What makes a better minibinder for this Bacteroidales fimbrillin-family protein? A variant-by-variant walkthrough

Target, fimbrillin family protein (possibly one domain of it): MKTSRHIFMLSAVVLALAACTQNDLADGNNLPEGEYPLVIETTGVKDVASRATVNGNWEGVTDVALQVGAEVKTYTVSASGANKENAMLSSTAPFYWTSRENITVTAWWPYNAADLSMPEVKVKADQSSLENFKSSDYIYAHSDAVEFERPTLEFTHRTARITVALVCGTGVTSLDGAAVSLNGFNTIHENPASVTPYKVSDGFTYDALVAPQTIAQGTTFITVTLNGTTYSYVPDAAIELAAGSRYNYTVKVNAKGLELEGCTITDWTTKVNETIDAEITN
Binder, the 88-residue minibinder everything starts from: SEEQREKDRAVAYRQVKYAVVVLPEDPDDDELAALVFRYARLAVTTGRSAGLSTDELIAGLEREMADYEDDPVARKNQERLVAYIESR

Computed backbone of the complex, before any changes:
Amino acid sequence: MKTSRHIFMLSAVVLALAACTQNDLADGNNLPEGEYPLVIETTGVKDVASRATVNGNWEGVTDVALQVGAEVKTYTVSASGANKENAMLSSTAPFYWTSRENITVTAWWPYNAADLSMPEVKVKADQSSLENFKSSDYIYAHSDAVEFERPTLEFTHRTARITVALVCGTGVTSLDGAAVSLNGFNTIHENPASVTPYKVSDGFTYDALVAPQTIAQGTTFITVTLNGTTYSYVPDAAIELAAGSRYNYTVKVNAKGLELEGCTITDWTTKVNETIDAEITN
Amino acid sequence: SEEQREKDRAVAYRQVKYAVVVLPEDPDDDELAALVFRYARLAVTTGRSAGLSTDELIAGLEREMADYEDDPVARKNQERLVAYIESR
């Protein structure tokens, strides 16, 4: 009976579909109500700003909030690709297209479960665990021109990403036991004033996510503690931390040769993504 | 117009893809019926009205499914949707 039921149901559905769908393309821009669900493909990810998570994939993101007009619904994430870098957003109770004209769609993750509203960015103070680092990622997409023929959204991060790479300087042969802190952040929306970054497993590279803001000149921005000595980087100009941007700092840690209390913190790259979408020939 | 038919062909290809991607592993008859009603039916009728043959729909599905090459659930569901399209 199962085999018979399966074949019978497929045949019955096929007949019903043939009877119901013969005229769907007849009306210029208008579409039959309740027949064309909104399904969103996420577009490919650019190096810095466009990936859904800090790992460049949709792992751990199972649903997003999606808004059309005044109404918000949850949409399920169906991740694909070798590293889950692509996603399709669908719903069992979707919005439906009523015309072929472009629509405005906004989407975000995470969301407030009670009312599906978009939360303010609030990052973890302790991002030294992968869980806390990933849970500090907030993503957002908006388009006024979502097309019926190819409905796509591009998600961007609502945070700025700071990367600190430590290197040995004069008189330092090991960075073992180094501790890094990022400091001087505003506390708007209960964000932390200091962040303990996530240490990337390939050496002394540390990542953190922060709400977008400007770090004032003269602020102790980066501290490194090594062998009981604390070194500080104090920027001599304001630093702009923009959403969706990654800021790379190489920090050279010197022991004394001349003066023990200092390390030389060099900032020889301030913004990776200012060149990310540029065409660079050779 | 021919421009509109081209756009509707693109819609048809994506609707077949949607049917494959959102279908659960080993769907029962009710799940398969819901899929055919929501996505696959519209893909076939949209495609036919836009001038796509059965072979063109199947070829379009194969192009759209390139990112799912390593997903055995999606590939099994793709076989189900190819059989559906061939029955139309």
């Amino acid at each position: 009976m199962k085999t018979s039921r399966h074949i019978f149901m497929l045949s019955a559905v096929v007949l019903a579909l043939a009877a119901c769908t013969q005229n769907d393309l007849a009306d210029g821009n208008n579409l039959p109500e309740g027949e064309y669900p909104l399904v969103i493909e996420t577009t490919g990810v650019k190096d810095v700003a466009s990936r859904a998570t800090v790992n460049g994939n949709w792992e751990g993101v199972t649903d997003v909030a999606l808004q059309v007009g005044a109404e918000v619904k949850t949409y399920t994430v169906s991740a694909s690709g070798a590293n889950k870098e692509n996603a399709m957003l669908s719903s069992t109770a979707p919005f439906y297209w009523t015309s072929r004209e472009n629509i405005t769609v906004t989407a975000w993750w995470p969301y407030n479960a009670a009312d599906l509203s978009m939360p303010e960015v609030k990052v973890k103070a302790d991002q030294s665990s992968l869980e806390n680092f990933k849970s500090s990622d907030y993503i957002y997409a908006h388009s006024d021109a979502v097309e019926f023929e190819r409905p796509t959204l591009e998600f961007t991060h609502r945070t700025a990403r700071i990367t600190v790479a430590l290197v040995c300087g004069t008189g330092v042969t090991s960075l073992d036991g180094a501790a890094v802190s990022l400091n001087g952040f505003n506390t708007i929306h209960e964000n932390p004033a200091s962040v303990t970054p996530y240490k990337v497993s390939d050496g002394f590279t540390y990542d953190a996510l922060v709400a977008p803001q400007t770090i004032a000149q003269g602020t102790t921005f980066i501290t490194v503690t090594l062998n009981g000595t604390t070194y500080s980087y104090v920027p001599d100009a304001a630093i702009e931390l923009a959403a969706g941007s990654r800021y790379n700092y190489t920090v050279k840690v010197n022991a004394k040769g001349l003066e023990l209390e200092g390390c030389t913190i060099t900032d020889w790259t301030t913004k990776v993504n200012e060149t990310i979408d540029a065409e660079i020939t050779n | 117009s021919e421009e509109q038919r081209e756009k509707d062909r693109a819609v048809a290809y994506r609707q077949v893809k949607y049917a494959v991607v959102v279908l659960p592993e080993d769907p029962d008859d009710d799940e398969l019926a819901a899929l055919v009603f929501r996505y696959a039916r519209l893909a076939v009728t949209t495609g036919r009205s836009a001038g796509l043959s059965t072979d063109e729909l199947i070829a379009g599905l194969e192009r759209e499914m390139a990112d799912y090459e390593d997903d055995p659930v999606a590939r099994k569901n793709q076989e189900r949707l190819v059989a559906y399209i061939e029955s139309r």

Fimbrillin-family proteins are known as building blocks of the fibres on the surface of Bacteroidales bacteria. The patch in question combines strand residues (target I40, E41, S78, S80, M88, S90) with loops around target G28, E35 to P37, G81, T92, R100 and F148 to P151. It is mixed ground: greasy spots at V39, I40 and M88, an aromatic ring at Y36, acids at E35 and E41, and bases at R100 and R150.

The starting binder is a three-helix protein. Its helix 1 lay across the strands, with V11 on target F148 and E149, Y18 and V21 on M88, D8 in a salt bridge with R100 and K17 in another with E41. Helix 2 put L42 and T46 against Y36, and a loop near the end set Y68 on S80.

Every structure here is a computer prediction, and "better" or "worse" was read off those predictions, not off any experiment. Each variant is compared with the parent, meaning the best design up to that point.

The first variant was S49D/R88Q, one change late in helix 2 and one at the chain's end. Its binding to the target probably persisted about unchanged, so the parent stayed. S49 had only grazed target L25 and R88 had only grazed A18. Neither D49 nor Q88 kept a lasting contact. The likely reason for so little effect is that there was little contact there to lose, although the modelled pose did shift.

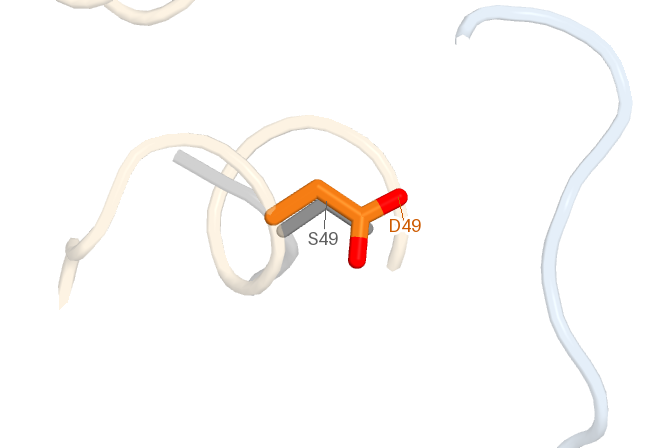
S49D, with the old side chain in gray and the new one in orange, the old binder laid onto the new pose; target residues would be blue, but none is close enough to be drawn. Each close-up shows one of several predicted models, with close polar atoms joined by dashes; a bond that most other predictions lack is treated as absent in the text.

Next came D8G/A10L/R41Y/E64Q, two changes in helix 1 and one each in helices 2 and 3. The predicted classification was affinity-reducing, and the parent was kept. D8 had held a salt bridge with target R100, which glycine, having no side chain to speak of, cannot make. That may have contributed, but the four changes came together. A10 had touched nothing, R41 had only brushed L17 and E35, and E64 had sat near the like-charged E41. The model could not place this variant with confidence, so its new contacts are unknown.

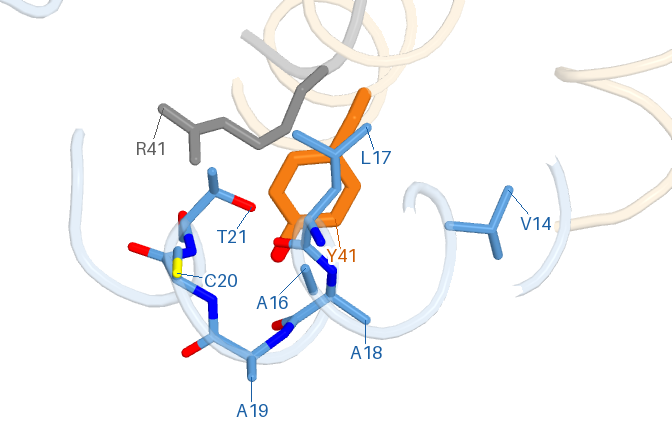
R41Y, with the variant laid onto the earlier design's pose, near target residues V14, A16, L17, A18, A19, C20 and T21.

Y68Q was a single change in the loop after helix 3. It was predicted to make the binder bind the target worse, and it was not carried forward. In the parent, Y68 rested on target S80. Glutamine is polar like tyrosine's hydroxyl but has no aromatic ring, so the ring probably mattered here. With no trustworthy pose for the variant, that remains an inference.

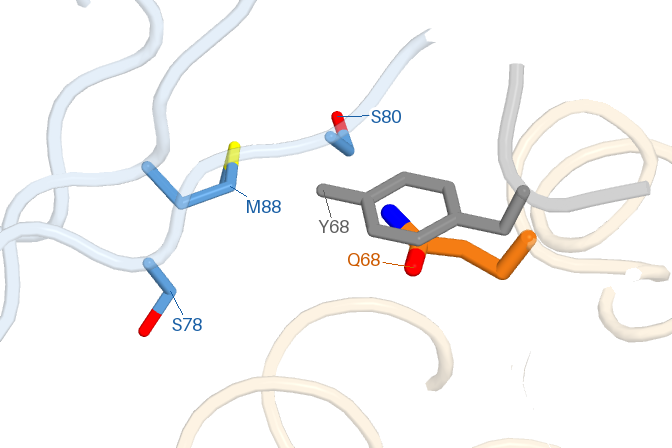
Y68Q, near target residues S78, S80 and M88.

R14K/L32H/A33E/Y68F changed helix 1, helix 2 twice, and the same loop tyrosine. As far as binding the target goes, this was predicted to be detrimental, and the parent stayed. R14 had hydrogen-bonded to the backbone of target E149 while sitting close to R150, a like charge. Lysine keeps that positive charge, so the awkward pairing was probably not relieved. L32 and A33 had no steady contact, and F68 kept the ring but lost the hydroxyl. The prediction gave no dependable pose, and nothing separates the four effects.

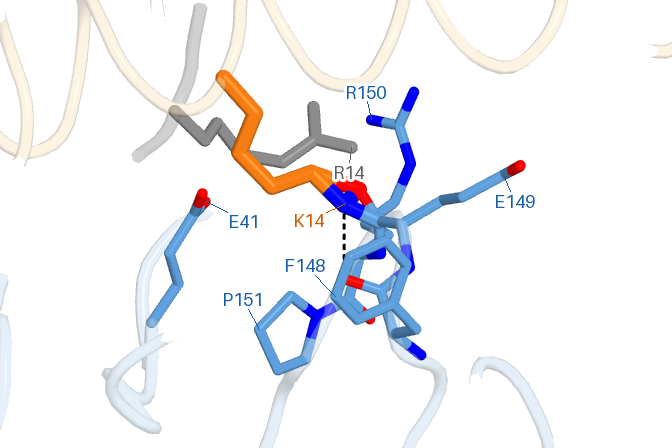
R14K, near target residues E41, F148, E149, R150 and P151.

Q4L/R14F put two greasy side chains on helix 1. For this variant, binding to the target probably improved, and by a large margin, so it became the new parent. Q4 had barely reached target R100, whereas L4 settled on G28. R14 gave up its hydrogen bond to the E149 backbone, but F14 lay against V39, E41, M88, R150 and P151. A plausible reason is that a large uncharged ring suits this partly greasy pocket better than a positive charge beside R150. The pose also shifted: Y18 now reached S90, and D71 hydrogen-bonded to the backbone of G81, while T46 left L25. The two changes were not tested apart.

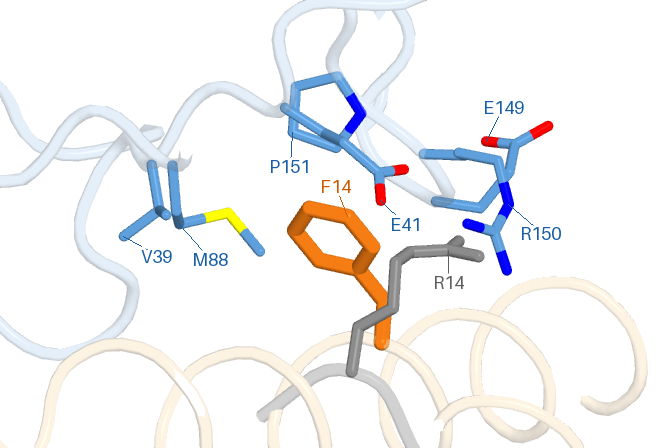
R14F, near target residues V39, E41, M88, E149, R150 and P151.

L32Y/L35F/L42A/D71V made three changes in helix 2 and one in the late loop. The predicted classification was strongly affinity-reducing, and the parent was kept. L42 had sat on target Y36, and alanine is too small to fill the same space. D71 had hydrogen-bonded to the G81 backbone, which valine's side chain cannot do. L35 had covered T92, and L32 had only skimmed S90. Either of the first two losses could have hurt, but the model offered no reliable pose to judge by.

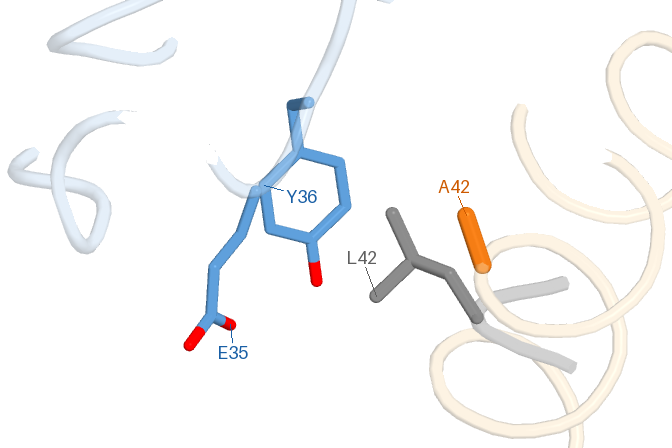
L42A, with the variant laid onto the earlier design's pose, near target residues E35 and Y36.

L42H/T46K placed two polar side chains on the face of helix 2 near target E35 and Y36. The prediction was that it would bind the target about as well as the parent, which stayed in place. L42 had sat on Y36, and H42 instead packed against E35 and hydrogen-bonded to it. T46 exchanged its hydrogen bond to Y36 for a lysine salt bridge with E35, still touching Y36. Elsewhere, E31 left T92, and R38 and D71 lost their hydrogen bonds to the backbones of G34 and G81. The new polar contacts probably just offset those losses.

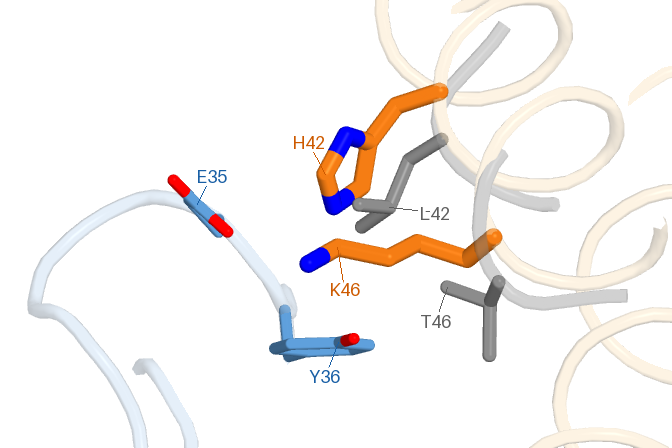
L42H and T46K, near target residues E35 and Y36.

L4V/A10S/R38P/L42W changed helix 1 twice and helix 2 twice. As far as binding the target goes, it was predicted to be heavily detrimental, so the parent remained. V4 stayed on target G28 and added R100, and S10 stayed on E149, as A10 had. P38, however, lost R38's hydrogen bond to the G34 backbone, and W42 moved from Y36 to E35 and P37. The pose shifted, and E31, L35 and D71 all lost their contacts. Proline fits poorly inside a helix, which may be part of the reason, but the changes were not separated.

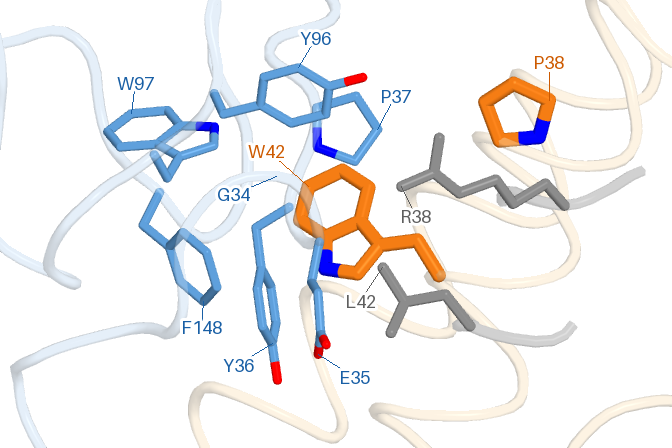
L42W and R38P, near target residues G34, E35, Y36, P37, Y96, W97 and F148.

Q15Y was a single change in helix 1. Binding to the target probably improved, again by a large margin, and this variant became the parent. Q15 had barely met target Y36. Y15 packed on Y36 and P37 and hydrogen-bonded to the P37 backbone. Tyrosine offers both an aromatic face and a polar hydroxyl, which likely suits this spot. F14 gained I40 but left R150, and R38 lost its hydrogen bond to the G34 backbone, evidently a tolerable price.

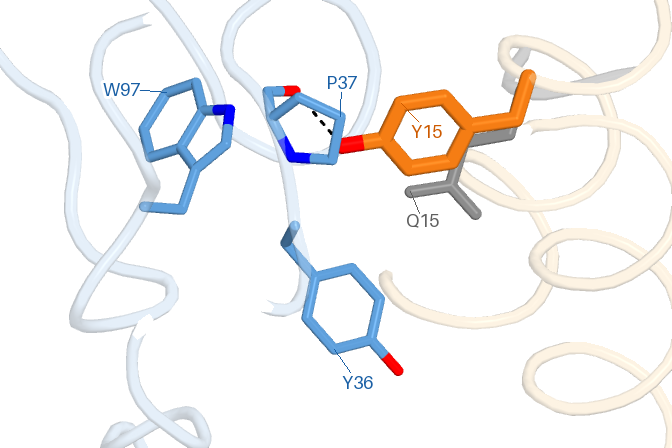
Q15Y, near target residues Y36, P37 and W97.

D8P/V11P/L42E/D70L touched helix 1 twice, helix 2 once and the late loop once. The predicted classification was affinity-reducing, by a wide margin, and the parent stayed. D8 had made the salt bridge with target R100, V11 had covered F148 and E149, and L42 had sat on Y36; D70 had touched nothing. Two prolines within one helix probably disturb it, and E42 would bring a negative charge near E35. The model found no convincing pose, so the blame cannot be divided.

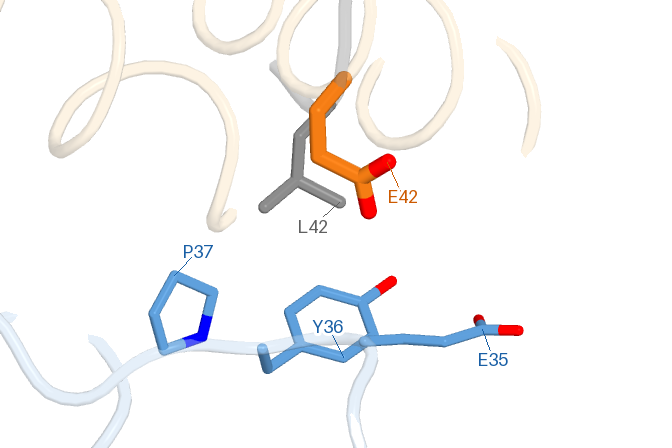
L42E, with the variant laid onto the earlier design's pose, near target residues E35, Y36 and P37.

L42Y tested position 42 of helix 2 by itself. It was predicted to make the binder bind the target worse, and the parent was retained. L42 had packed on target Y36, while Y42 packed on E35 instead, and F14 lost its touch on I40. The likely reason is that a compact greasy side chain suits Y36 better than a larger ring bearing a hydroxyl.

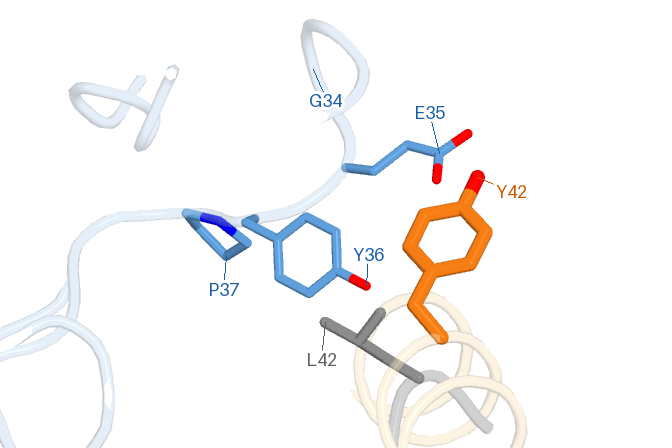
L42Y, near target residues G34, E35, Y36 and P37.

L4V, near the start of helix 1, was also tested alone. As far as binding the target goes, it was predicted to be roughly neutral, and the parent stayed. L4 had rested on target G28; V4 did the same and also reached R100. Both side chains are greasy and similar in size, which probably explains the small effect.

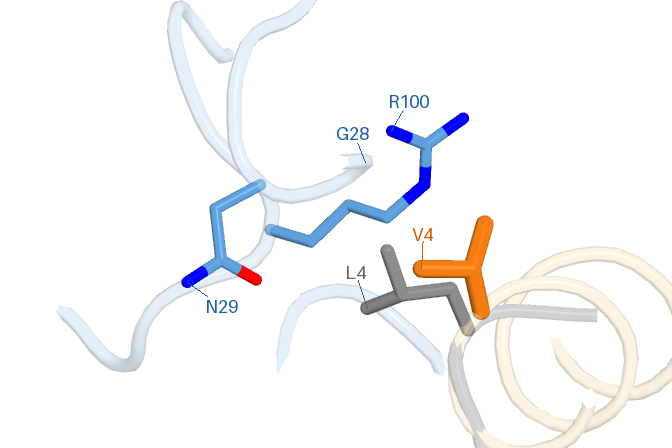
L4V, near target residues G28, N29 and R100.

T46F was a single change in helix 2. Binding to the target probably deteriorated, and severely, so the parent was kept. T46 had both touched target Y36 and hydrogen-bonded to it. F46 still packed on Y36, and on L25 too, but its side chain cannot hydrogen-bond. Its bulk may also have pushed the binder out of place: the pose shifted, and L4, A10 and F14 lost contacts with G28, E149 and I40.

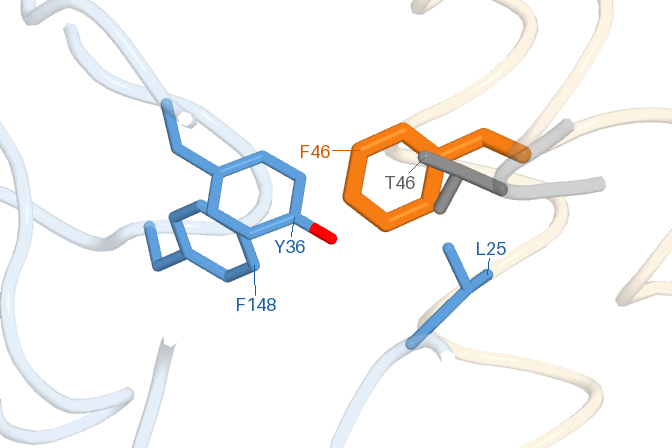
T46F, near target residues L25, Y36 and F148.

Y15H/T46E changed one position in each of helices 1 and 2. The predicted classification was strongly affinity-reducing, and the parent stayed. Y15 had packed on target Y36 and P37 and hydrogen-bonded to the P37 backbone; H15 made no steady contact. E46 kept a hydrogen bond to Y36 but no longer packed on it. The smaller histidine probably could not replace tyrosine's contacts. The pose shifted as well, and L4, A10 and F14 lost their contacts with G28, E149 and V39. The share due to T46E is unknown.

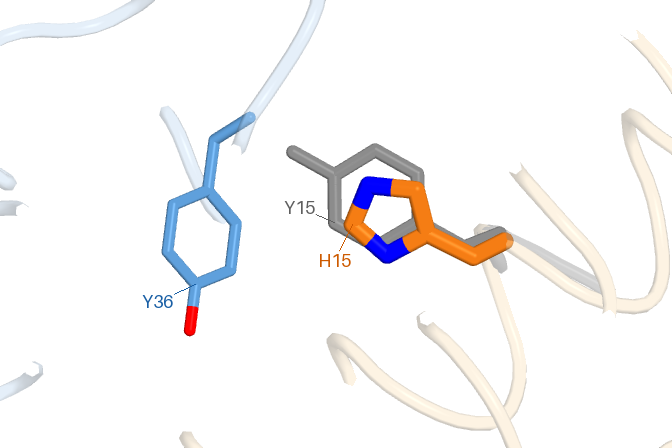
Y15H, with the old binder laid onto the new pose, near target residue Y36.

Y18A/V22I/L32K/D67P changed helix 1 twice, helix 2 once and the loop after helix 3. It was predicted to make the binder bind the target better, by a plain margin, and it became the parent. Y18 had packed on target V39, M88 and S90 and hydrogen-bonded to S90, while A18 kept only M88. I22 held the same contacts as V22, on S78 and M88. K32 barely met S78, and position 67 touched nothing before or after. K17 left M88, but L35 gained S91, and R38 gained P37 and a hydrogen bond to the G34 backbone. Perhaps the smaller alanine let helix 2 settle closer, though the contacts do not prove it, and the four changes were not separated.

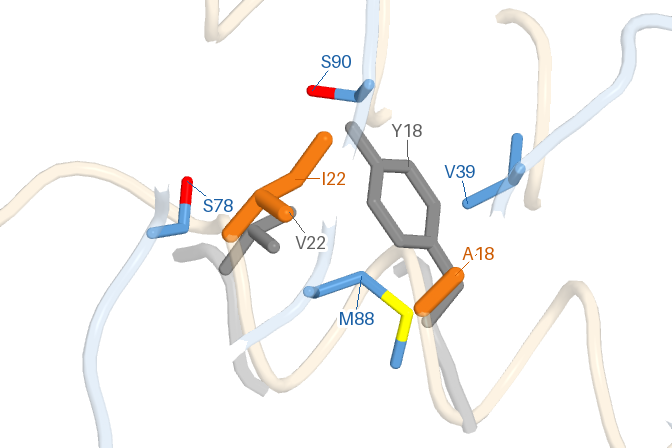
Y18A and V22I, near target residues V39, S78, M88 and S90.

That last variant is the overall best. It carries Q4L, R14F, Q15Y, Y18A, V22I, L32K and D67P, and it was predicted to bind far better than the starting design, with a confidently modelled interface.

Best design: SEELREKDRAVAYFYVKAAVVILPEDPDDDEKAALVFRYARLAVTTGRSAGLSTDELIAGLEREMAPYEDDPVARKNQERLVAYIESR

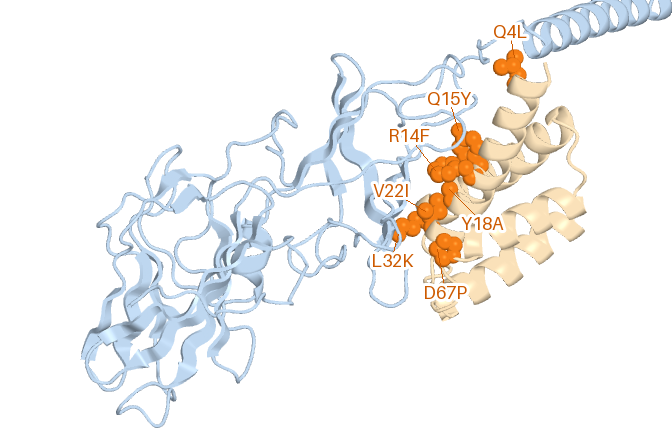
The whole final complex, with the target in pale blue, the binder in pale orange, and the side chains that differ from the start as orange spheres.

So what do the predictions favor against this target? Most of the interface runs along helix 1. Position 15 has the clearest case: tyrosine, for target Y36 and P37. Position 14 appears to want a large greasy ring among V39, I40, M88 and P151, not a positive charge near R150, though R14F was only tested alongside Q4L. Position 4 accepts leucine or valine over G28. V11, V21 and I22 supply greasy contact with F148 and M88, while D8 and K17 pair with the opposite charges of R100 and E41. Position 18 seems to tolerate a small residue, at least in that combination.

On helix 2, position 42 is best kept as leucine against Y36. Tyrosine alone was worse, and alanine, tryptophan and glutamate all appeared in poor combinations; histidine held level only with T46K beside it. Position 46 favors a small side chain that can hydrogen-bond to Y36. Phenylalanine there was predicted to be very costly, while lysine was tolerated with L42H, probably because it paired with E35. In the late loop, keep Y68 near S80 and E41. Finally, be wary of proline inside the helices and of swapping out several contact residues at once: such variants fared badly, even if the predictions cannot say which change did the harm.